Designing a small binder for a HIT family protein

A binder must cover oily side chains without stranding the polar groups between them, since a polar group that loses its water usually needs a new partner. This site poses that problem across strands, loops and helices, where leucine, isoleucine and aromatic rings lie among histidines and charged residues. The target is a HIT family protein from Ligilactobacillus acidipiscis, possibly just one domain of it, and the binder is an 89-residue miniprotein. All structures and binding outcomes here are computed, not measured.

Target sequence: MCLFCQIIAHQIPSYKIWEGETTLIILDNAQDMNYHMLIMPKKHVTNIMACDQETLSHLIKVIQMISNHCIDHGFTGVNILNANGKAAGQLIQHLHFHLLARKNGWY

Starting binder: MDPRFKIVAEQFEEAFEEAGDDPEKVKELYELIREVLIKQEKNTKKKYKDLGAGDLDAPFADGMDLDEMMDIMLELLDEKYEERIKKIQ

Backbone model:
Amino acid sequence: MCLFCQIIAHQIPSYKIWEGETTLIILDNAQDMNYHMLIMPKKHVTNIMACDQETLSHLIKVIQMISNHCIDHGFTGVNILNANGKAAGQLIQHLHFHLLARKNGWY
Amino acid sequence: MDPRFKIVAEQFEEAFEEAGDDPEKVKELYELIREVLIKQEKNTKKKYKDLGAGDLDAPFADGMDLDEMMDIMLELLDEKYEERIKKIQ
């Protein structure tokens, strides 16, 4: 059972930002001064190549919703990143998107 | 114990066992982990506020607020540290 599946199954605690029926957003607290969120399907999907279109479309809608929410709360931009496969730097084999909310706009 | 914290408690126990039998090295690891947890709570509270998480109806750690979660985490860390120190004697 991967780390994200353990979080979704309530076997370890997490810093939840938002939870829908099929999608979870948690805070990644690895760095002091960033606003790094992880958006993932609750079902185990290894990567984007293994994801059905309905699930992927819903994930994009959730990403848009949280991005708009960040802008409404004083952030001036977002980065959206997704790594698929170990060669691309995917460490946890459960599909997830990184969203980095930015303030001050430049760098 | 709350089952959401069983794995975390096991991870603390494993970390202290890997630190070995020198009480000073075990204490140093304990102090480091404790400082990281406290810093993470402060940073998380600030990030929740800045992100407006309250407007998203965000459930703090599955219906547990951050203070409660931190209290449980620190208590578990303290417990596993004391167990390790007693085992070394």

Each variant makes a mutation in the template, meaning the best binder so far. The template changes only when a variant outperforms it.

Relative to the starting template, would D50N be expected to raise or lower binding? Result: Lower it, most likely, and by a lot. Asp50, in the binder's second helix, lies against the target's Tyr35 and hydrogen bonds to it. Asparagine has a similar shape but no charge, which may matter with the target's Lys103 nearby. The variant has no reliable predicted placement, so its contacts cannot be read.

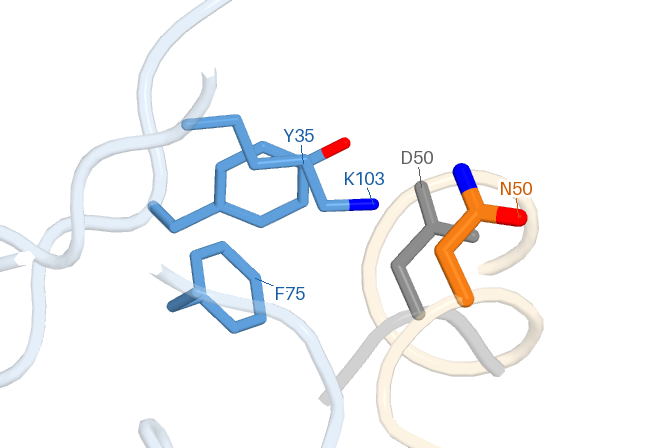
D50N laid onto the template's pose near target Tyr35, Phe75 and Lys103, with the old side chain gray, the new one orange and target residues blue. Throughout, dashed lines are the polar contacts of just the one model drawn; the text goes by what most predictions agree on, which may be fewer bonds.

True or false: L56F would boost the binder's affinity. Result: False; predicted affinity stays about level. Leu56, in the loop after the binder's second helix, rests on target Trp18, Ile66 and His69. Phenylalanine keeps these neighbors and also reaches Ile17. The patch seems to accept a larger hydrophobic group without rewarding it, and leucine stays.

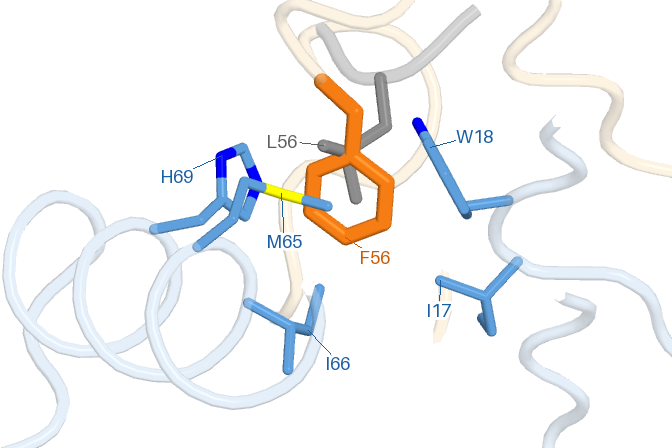
L56F with target Ile17, Trp18, Met65, Ile66 and His69.

Does T44V leave binding intact? Result: Yes, and it is predicted to improve it. Thr44, in the binder's second helix, sits against target Tyr15 and Leu27 and hydrogen bonds to Asn29. Valine trades the hydroxyl for a methyl, giving up that bond while still touching all of these residues. A fully nonpolar group probably suits the leucine and the ring better. T44V enters the template.

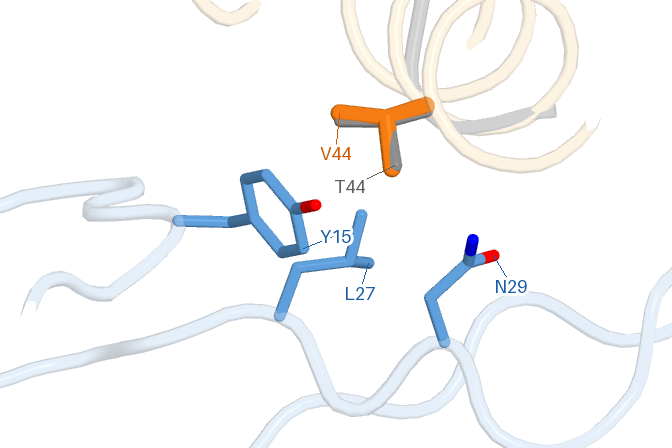
T44V with target Tyr15, Leu27 and Asn29.

Is the D55V variant a tighter or a looser binder than the template? Result: Looser, by prediction. The binder's loop residue Asp55 hydrogen bonds to target His73. Valine cannot do this and only grazes His69, and the binder's Lys46 also loses a hydrogen bond to target Tyr35. A polar partner for His73 appears worth keeping.

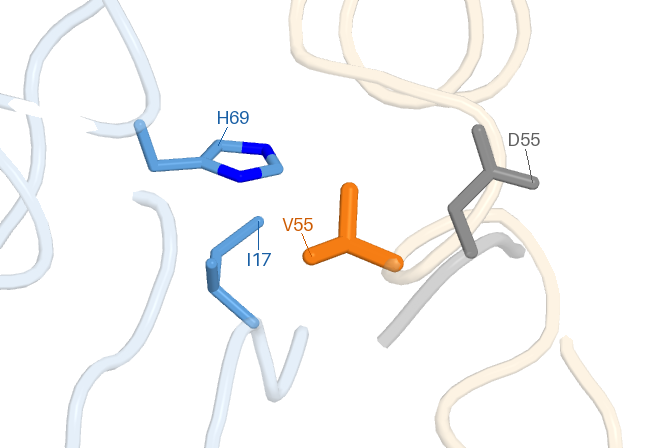
D55V near target Ile17 and His69, with the old binder laid onto the new pose.

Does K47I sacrifice binding strength? Result: Yes, modelled strength falls. Lys47, in the binder's second helix, lays its chain along target Leu27 and Tyr35 and hydrogen bonds to Asn29 and the backbone of Gln31 and Asn34. Isoleucine keeps contact with Leu27 and Tyr35 and adds Met33, but has no amine for those bonds. New backbone bonds from the binder's Val36 and Asn43 to the same target loop apparently do not make up the loss.

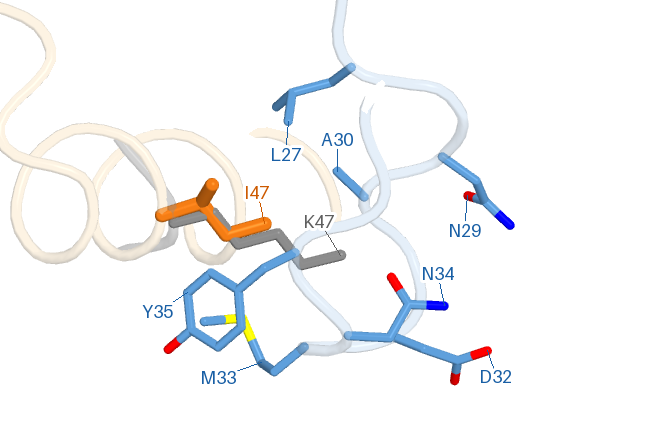
K47I with target Leu27, Asn29, Asp32, Met33, Asn34 and Tyr35.

Assume A61D were introduced. Is binding predicted to drop? Result: No, it is predicted to stay about level. Ala61, in the binder's loop, has no lasting contact with the target, and aspartate merely brushes target Glu19. So marginal an encounter probably neither helps nor hurts, and the mutation is left behind.

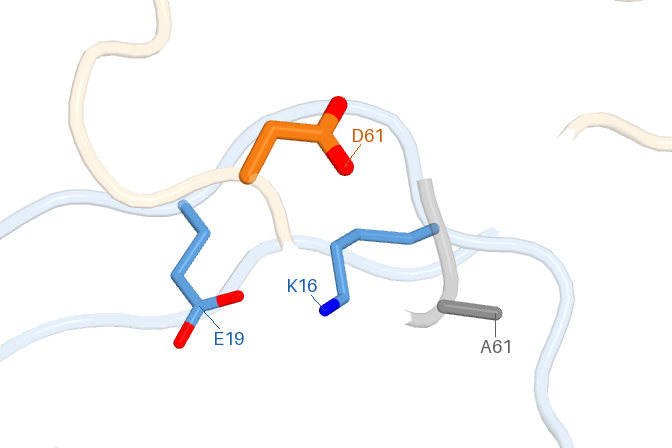
A61D near target Lys16 and Glu19, with the old binder laid onto the new pose.

Would D57E be expected to raise or lower binding? Result: Neither; it would likely change little. The binder's loop residue Asp57 only skims target Trp18. With glutamate, the binder's backbone here hydrogen bonds to Trp18, but the longer side chain gains no partner of its own, which may explain the tie. The template keeps aspartate.

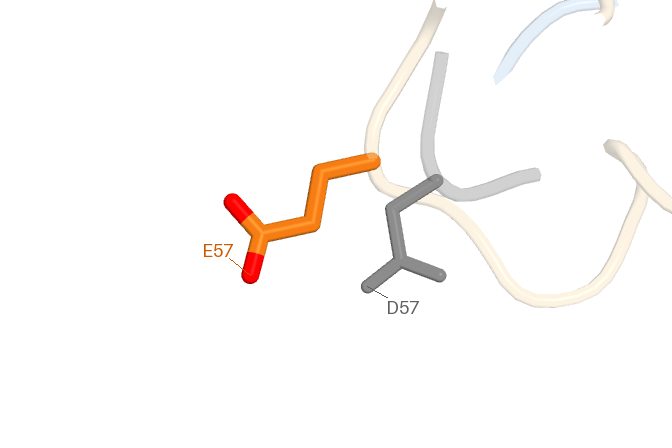
D57E, with no target residue close enough to be drawn.

True or false: D50N would boost affinity now that the template carries T44V. Result: False; computed affinity goes down. This time the complex can be read, and the binder's Asn50 touches and hydrogen bonds to target Tyr35 just as aspartate does, although binder Lys46 loses its bond to that tyrosine. Since position 50 keeps its contacts, the missing negative charge is a plausible cause.

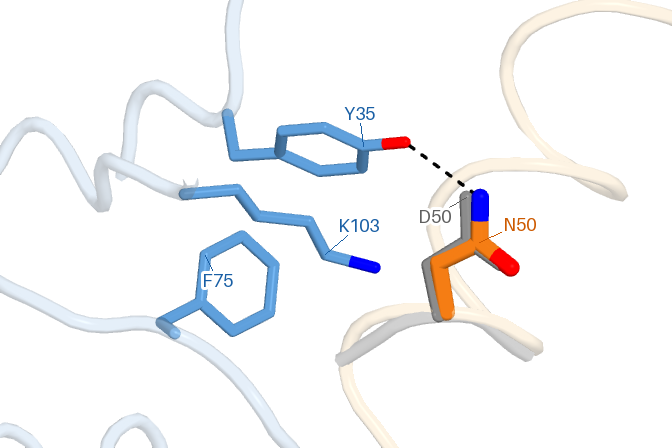
D50N with target Tyr35, Phe75 and Lys103.

Does L56K leave binding intact? Result: No, it is predicted to impair it. In this template the binder's Leu56 covers target Ile17, Trp18, Ile66 and His69. Lysine holds on to none of them, and the neighboring binder Asp55 loses its bond to target His73. Given that phenylalanine is tolerated, this patch seems to need a hydrophobic residue more than a particular shape.

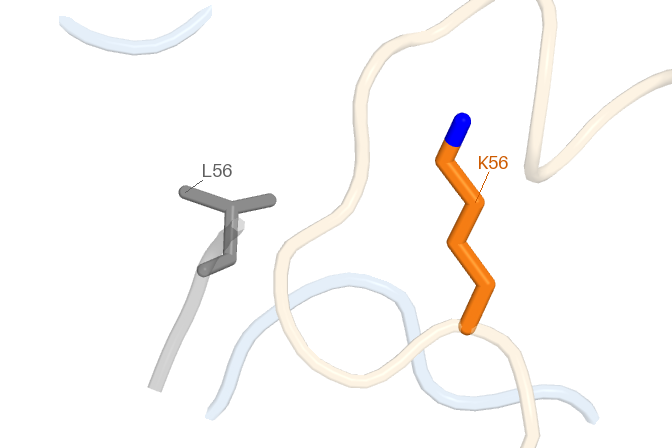
L56K with the old binder laid onto the new pose and no target residue close enough to be drawn.

Is the L51K variant a tighter or a looser binder? Result: Far looser, in the prediction. Leu51, at the end of the binder's second helix, nestles among target Tyr35, Met37 and Phe75, while its backbone hydrogen bonds to His69. The lysine variant yields no trustworthy arrangement of the complex. Burying a charge in so oily a pocket is the likely difficulty.

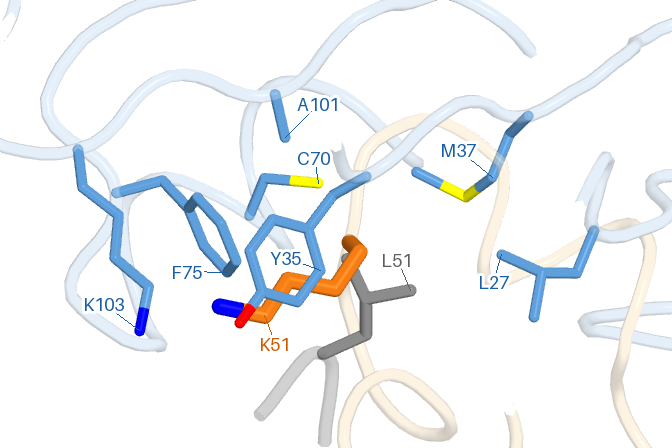
L51K laid onto the template's pose among target Leu27, Tyr35, Met37, Cys70 and Phe75.

Does L76V sacrifice binding strength? Result: No, predicted strength improves. Position 76 lies in the binder's third helix, and neither leucine nor valine makes steady contact with the target. The contacts do not explain the gain, though an effect on the binder's own packing is possible. L76V joins T44V in the template.

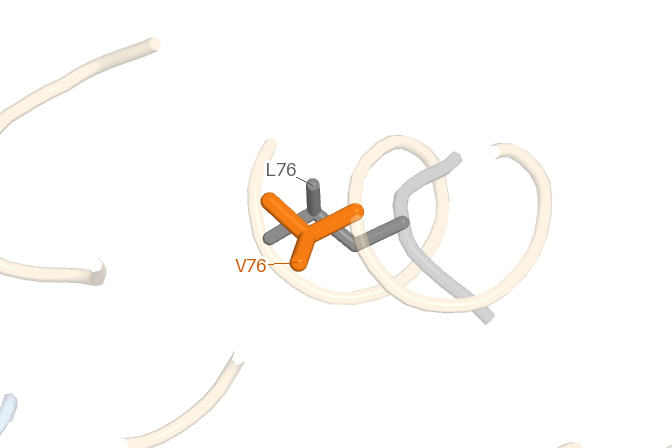
L76V, with no target residue close enough to be drawn.

Assume L51F were introduced. Is binding predicted to drop? Result: Yes, it is predicted to drop. Phenylalanine keeps the binder leucine's contacts with target Tyr35, Met37, Phe75 and His69, and extends to Ile17, Leu27 and Cys70. However, the binder's Tyr48 loses contact with Ile17. The ring may crowd a pocket that leucine already fits, so touching more of the target need not help.

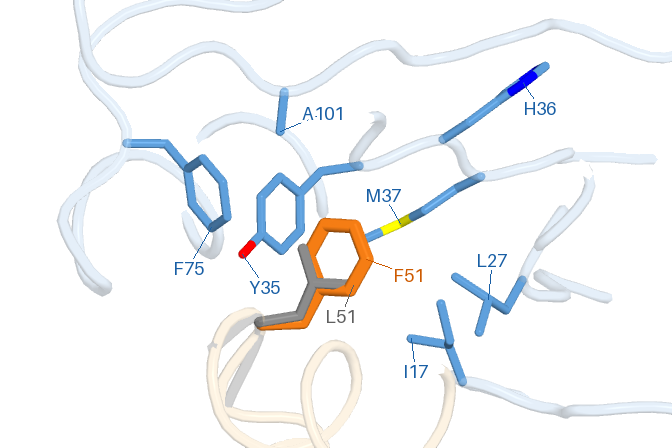
L51F with target Ile17, Leu27, Tyr35, Met37 and Phe75.

Would L51Q be expected to raise or lower binding? Result: Lower it sharply, most likely. Glutamine brings a polar amide to where the binder's Leu51 meets target Tyr35, Met37 and Phe75, and no dependable docked structure emerges. Because glutamine is neutral, the pocket seems to resist polarity in general as well as charge.

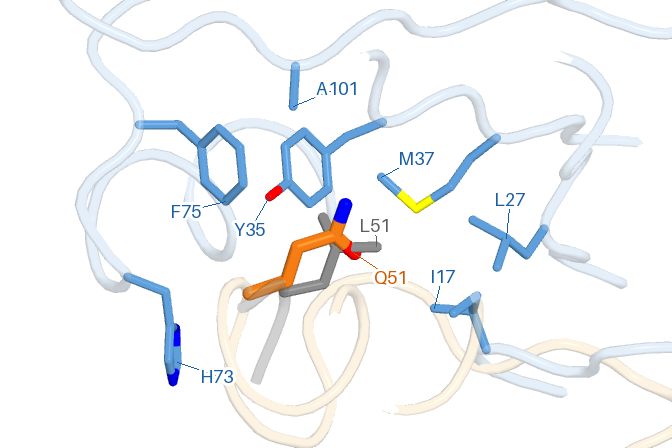
L51Q laid onto the template's pose near target Leu27, Tyr35, Met37 and Phe75.

True or false: D50R would boost affinity. Result: False; modelled affinity falls. Arginine on the binder still lies against target Tyr35, and it reaches Phe75 and the backbone of His73. But it gives up aspartate's hydrogen bond to Tyr35 and sets a positive charge close to target Lys103. Together with the asparagine variants, this suggests that the position prefers a negative charge.

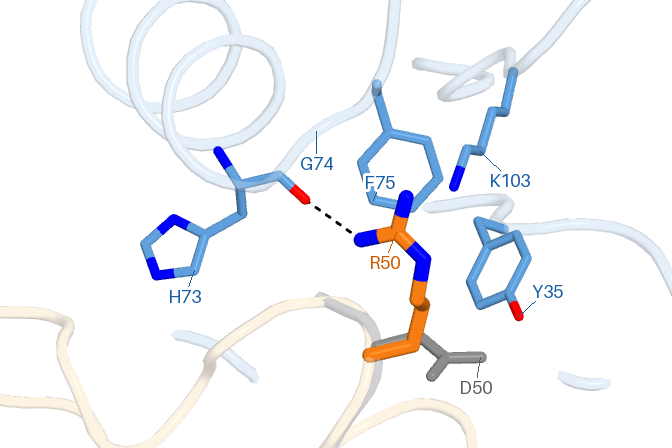
D50R with target Tyr35, His73, Phe75 and Lys103.

Does Y48F leave binding intact? Result: Yes, predicted binding is essentially untouched. Tyr48, in the binder's second helix, lies on target Tyr15, Ile17 and Leu27, and hydrogen bonds to the backbone of Lys16. Phenylalanine loses the bond but covers the same surface and touches Lys16. The ring probably does most of the work. With nothing gained, tyrosine remains.

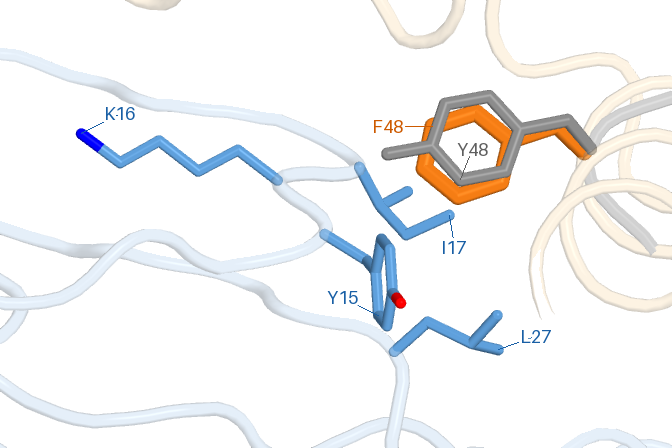
Y48F with target Tyr15, Lys16, Ile17 and Leu27.

Is the I7L variant a tighter or a looser binder? Result: Looser, as computed. Ile7, in the binder's first helix, meets target Gln6, Gln11 and Ile12. Leucine keeps Gln11 and Ile12 but loses Gln6. The two side chains are isomers, so the place where the chain branches may decide the fit.

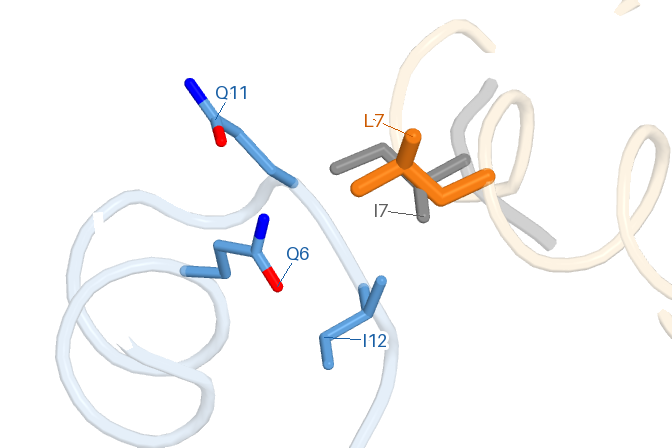
I7L with target Gln6, Gln11 and Ile12.

Does A53T sacrifice binding strength? Result: No, strength is predicted to improve. Ala53, in the binder's loop, hardly reaches target Ile17, whereas the larger threonine settles against it. The binder's Phe60 also gains contact with target Ile17 and Trp18, and binder Gln40 bonds to target Tyr15, though some contacts lapse, including the salt bridge from binder Lys39 to target Asp32. Closer packing around Ile17 plausibly outweighs the losses. A53T enters the template.

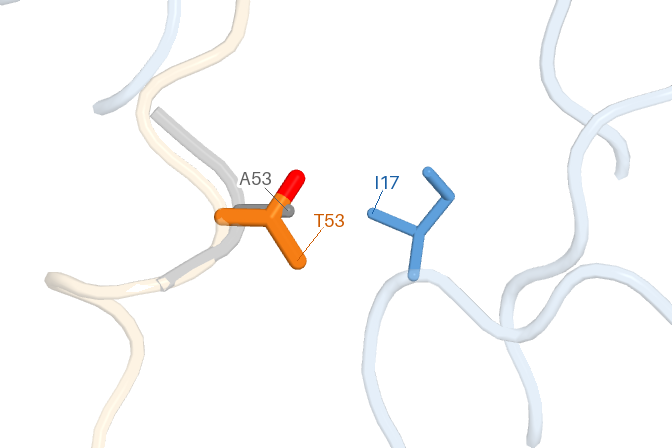
A53T with target Ile17.

Assume V44T were introduced, restoring the original residue. Is binding predicted to drop? Result: Yes, a drop is predicted. The binder's Val44 now touches target Tyr15, Leu27 and Ala30. Threonine regains the hydrogen bond to Asn29 but loses Ala30. Valine comes out ahead in both directions of the swap, supporting the idea that nonpolar contact is worth more here than that bond.

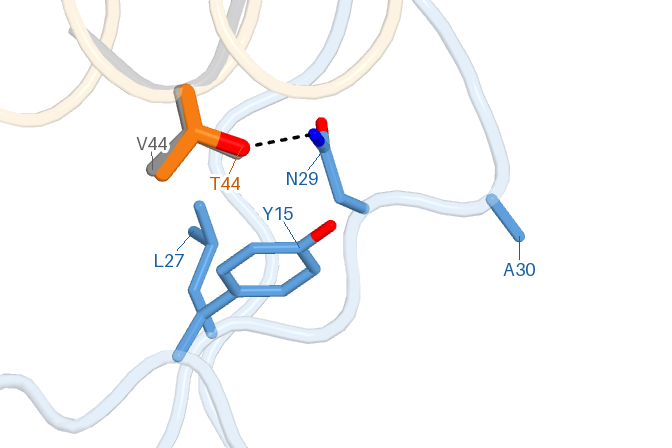
V44T with target Tyr15, Leu27, Asn29 and Ala30.

Would F60V be expected to raise or lower binding? Result: Lower it, most likely. The binder's loop residue Phe60 spreads over target Lys16, Ile17 and Trp18. Valine leaves that stretch and only just reaches Glu19. It is probably too small to replace the ring, and a new backbone bond from binder Asp57 to target Trp18 does not appear to compensate.

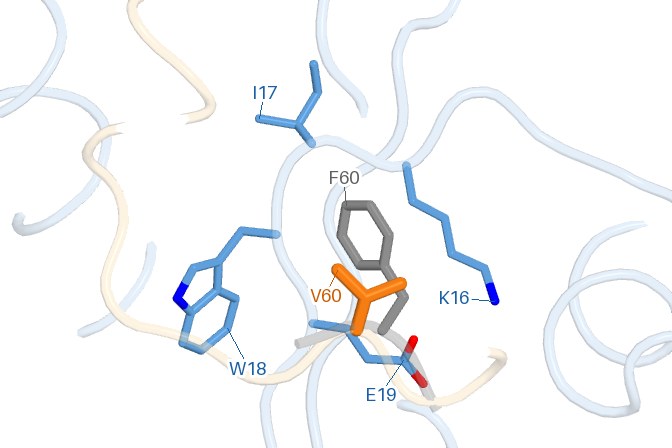
F60V with target Lys16, Ile17, Trp18 and Glu19.

The best design overall is T44V+A53T+L76V. It is predicted to bind far better than the starting binder, and its interface is modelled with confidence.

Final binder: MDPRFKIVAEQFEEAFEEAGDDPEKVKELYELIREVLIKQEKNVKKKYKDLGTGDLDAPFADGMDLDEMMDIMLEVLDEKYEERIKKIQ

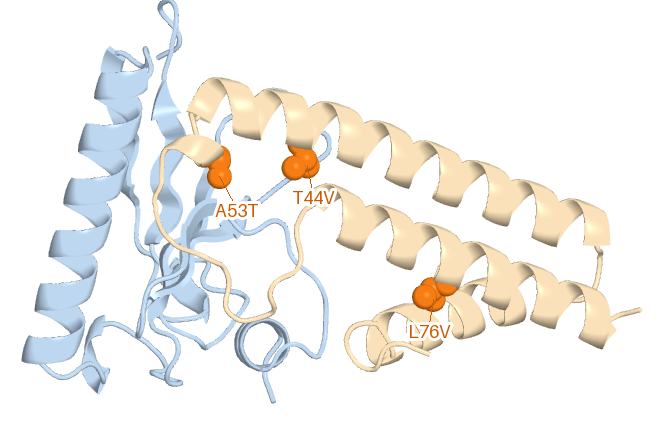
The whole final complex, with the target pale blue, the binder pale orange and the side chains that differ from the start as orange spheres.

What does this target want from a binder? The predictions favor a hydrophobic center with well-fitted side chains. Binder position 51 does best with leucine against target Tyr35, Met37 and Phe75, and position 56 takes leucine or phenylalanine against Trp18 and Ile66. On the target surface from Tyr15 to Trp18 and at Leu27, the binder's preferred residues are valine at 44, an aromatic ring at 48, threonine at 53 and phenylalanine at 60. Isoleucine suits binder position 7, and valine is favored at 76 for reasons the interface does not reveal.

Around that center, the predictions favor specific polar partners: binder Lys47 for the target loop from Asn29 to Asn34, binder Asp50 for target Tyr35 near Lys103, and binder Asp55 for target His73. Binder positions 57 and 61 tolerate the acidic substitutions tried. The changes predicted to cost binding are a polar or oversized side chain at 51, lysine at 56, a smaller residue at 60, loss of the negative charge at 50, and hydrophobic replacements for the hydrogen-bonding side chains at 47 and 55.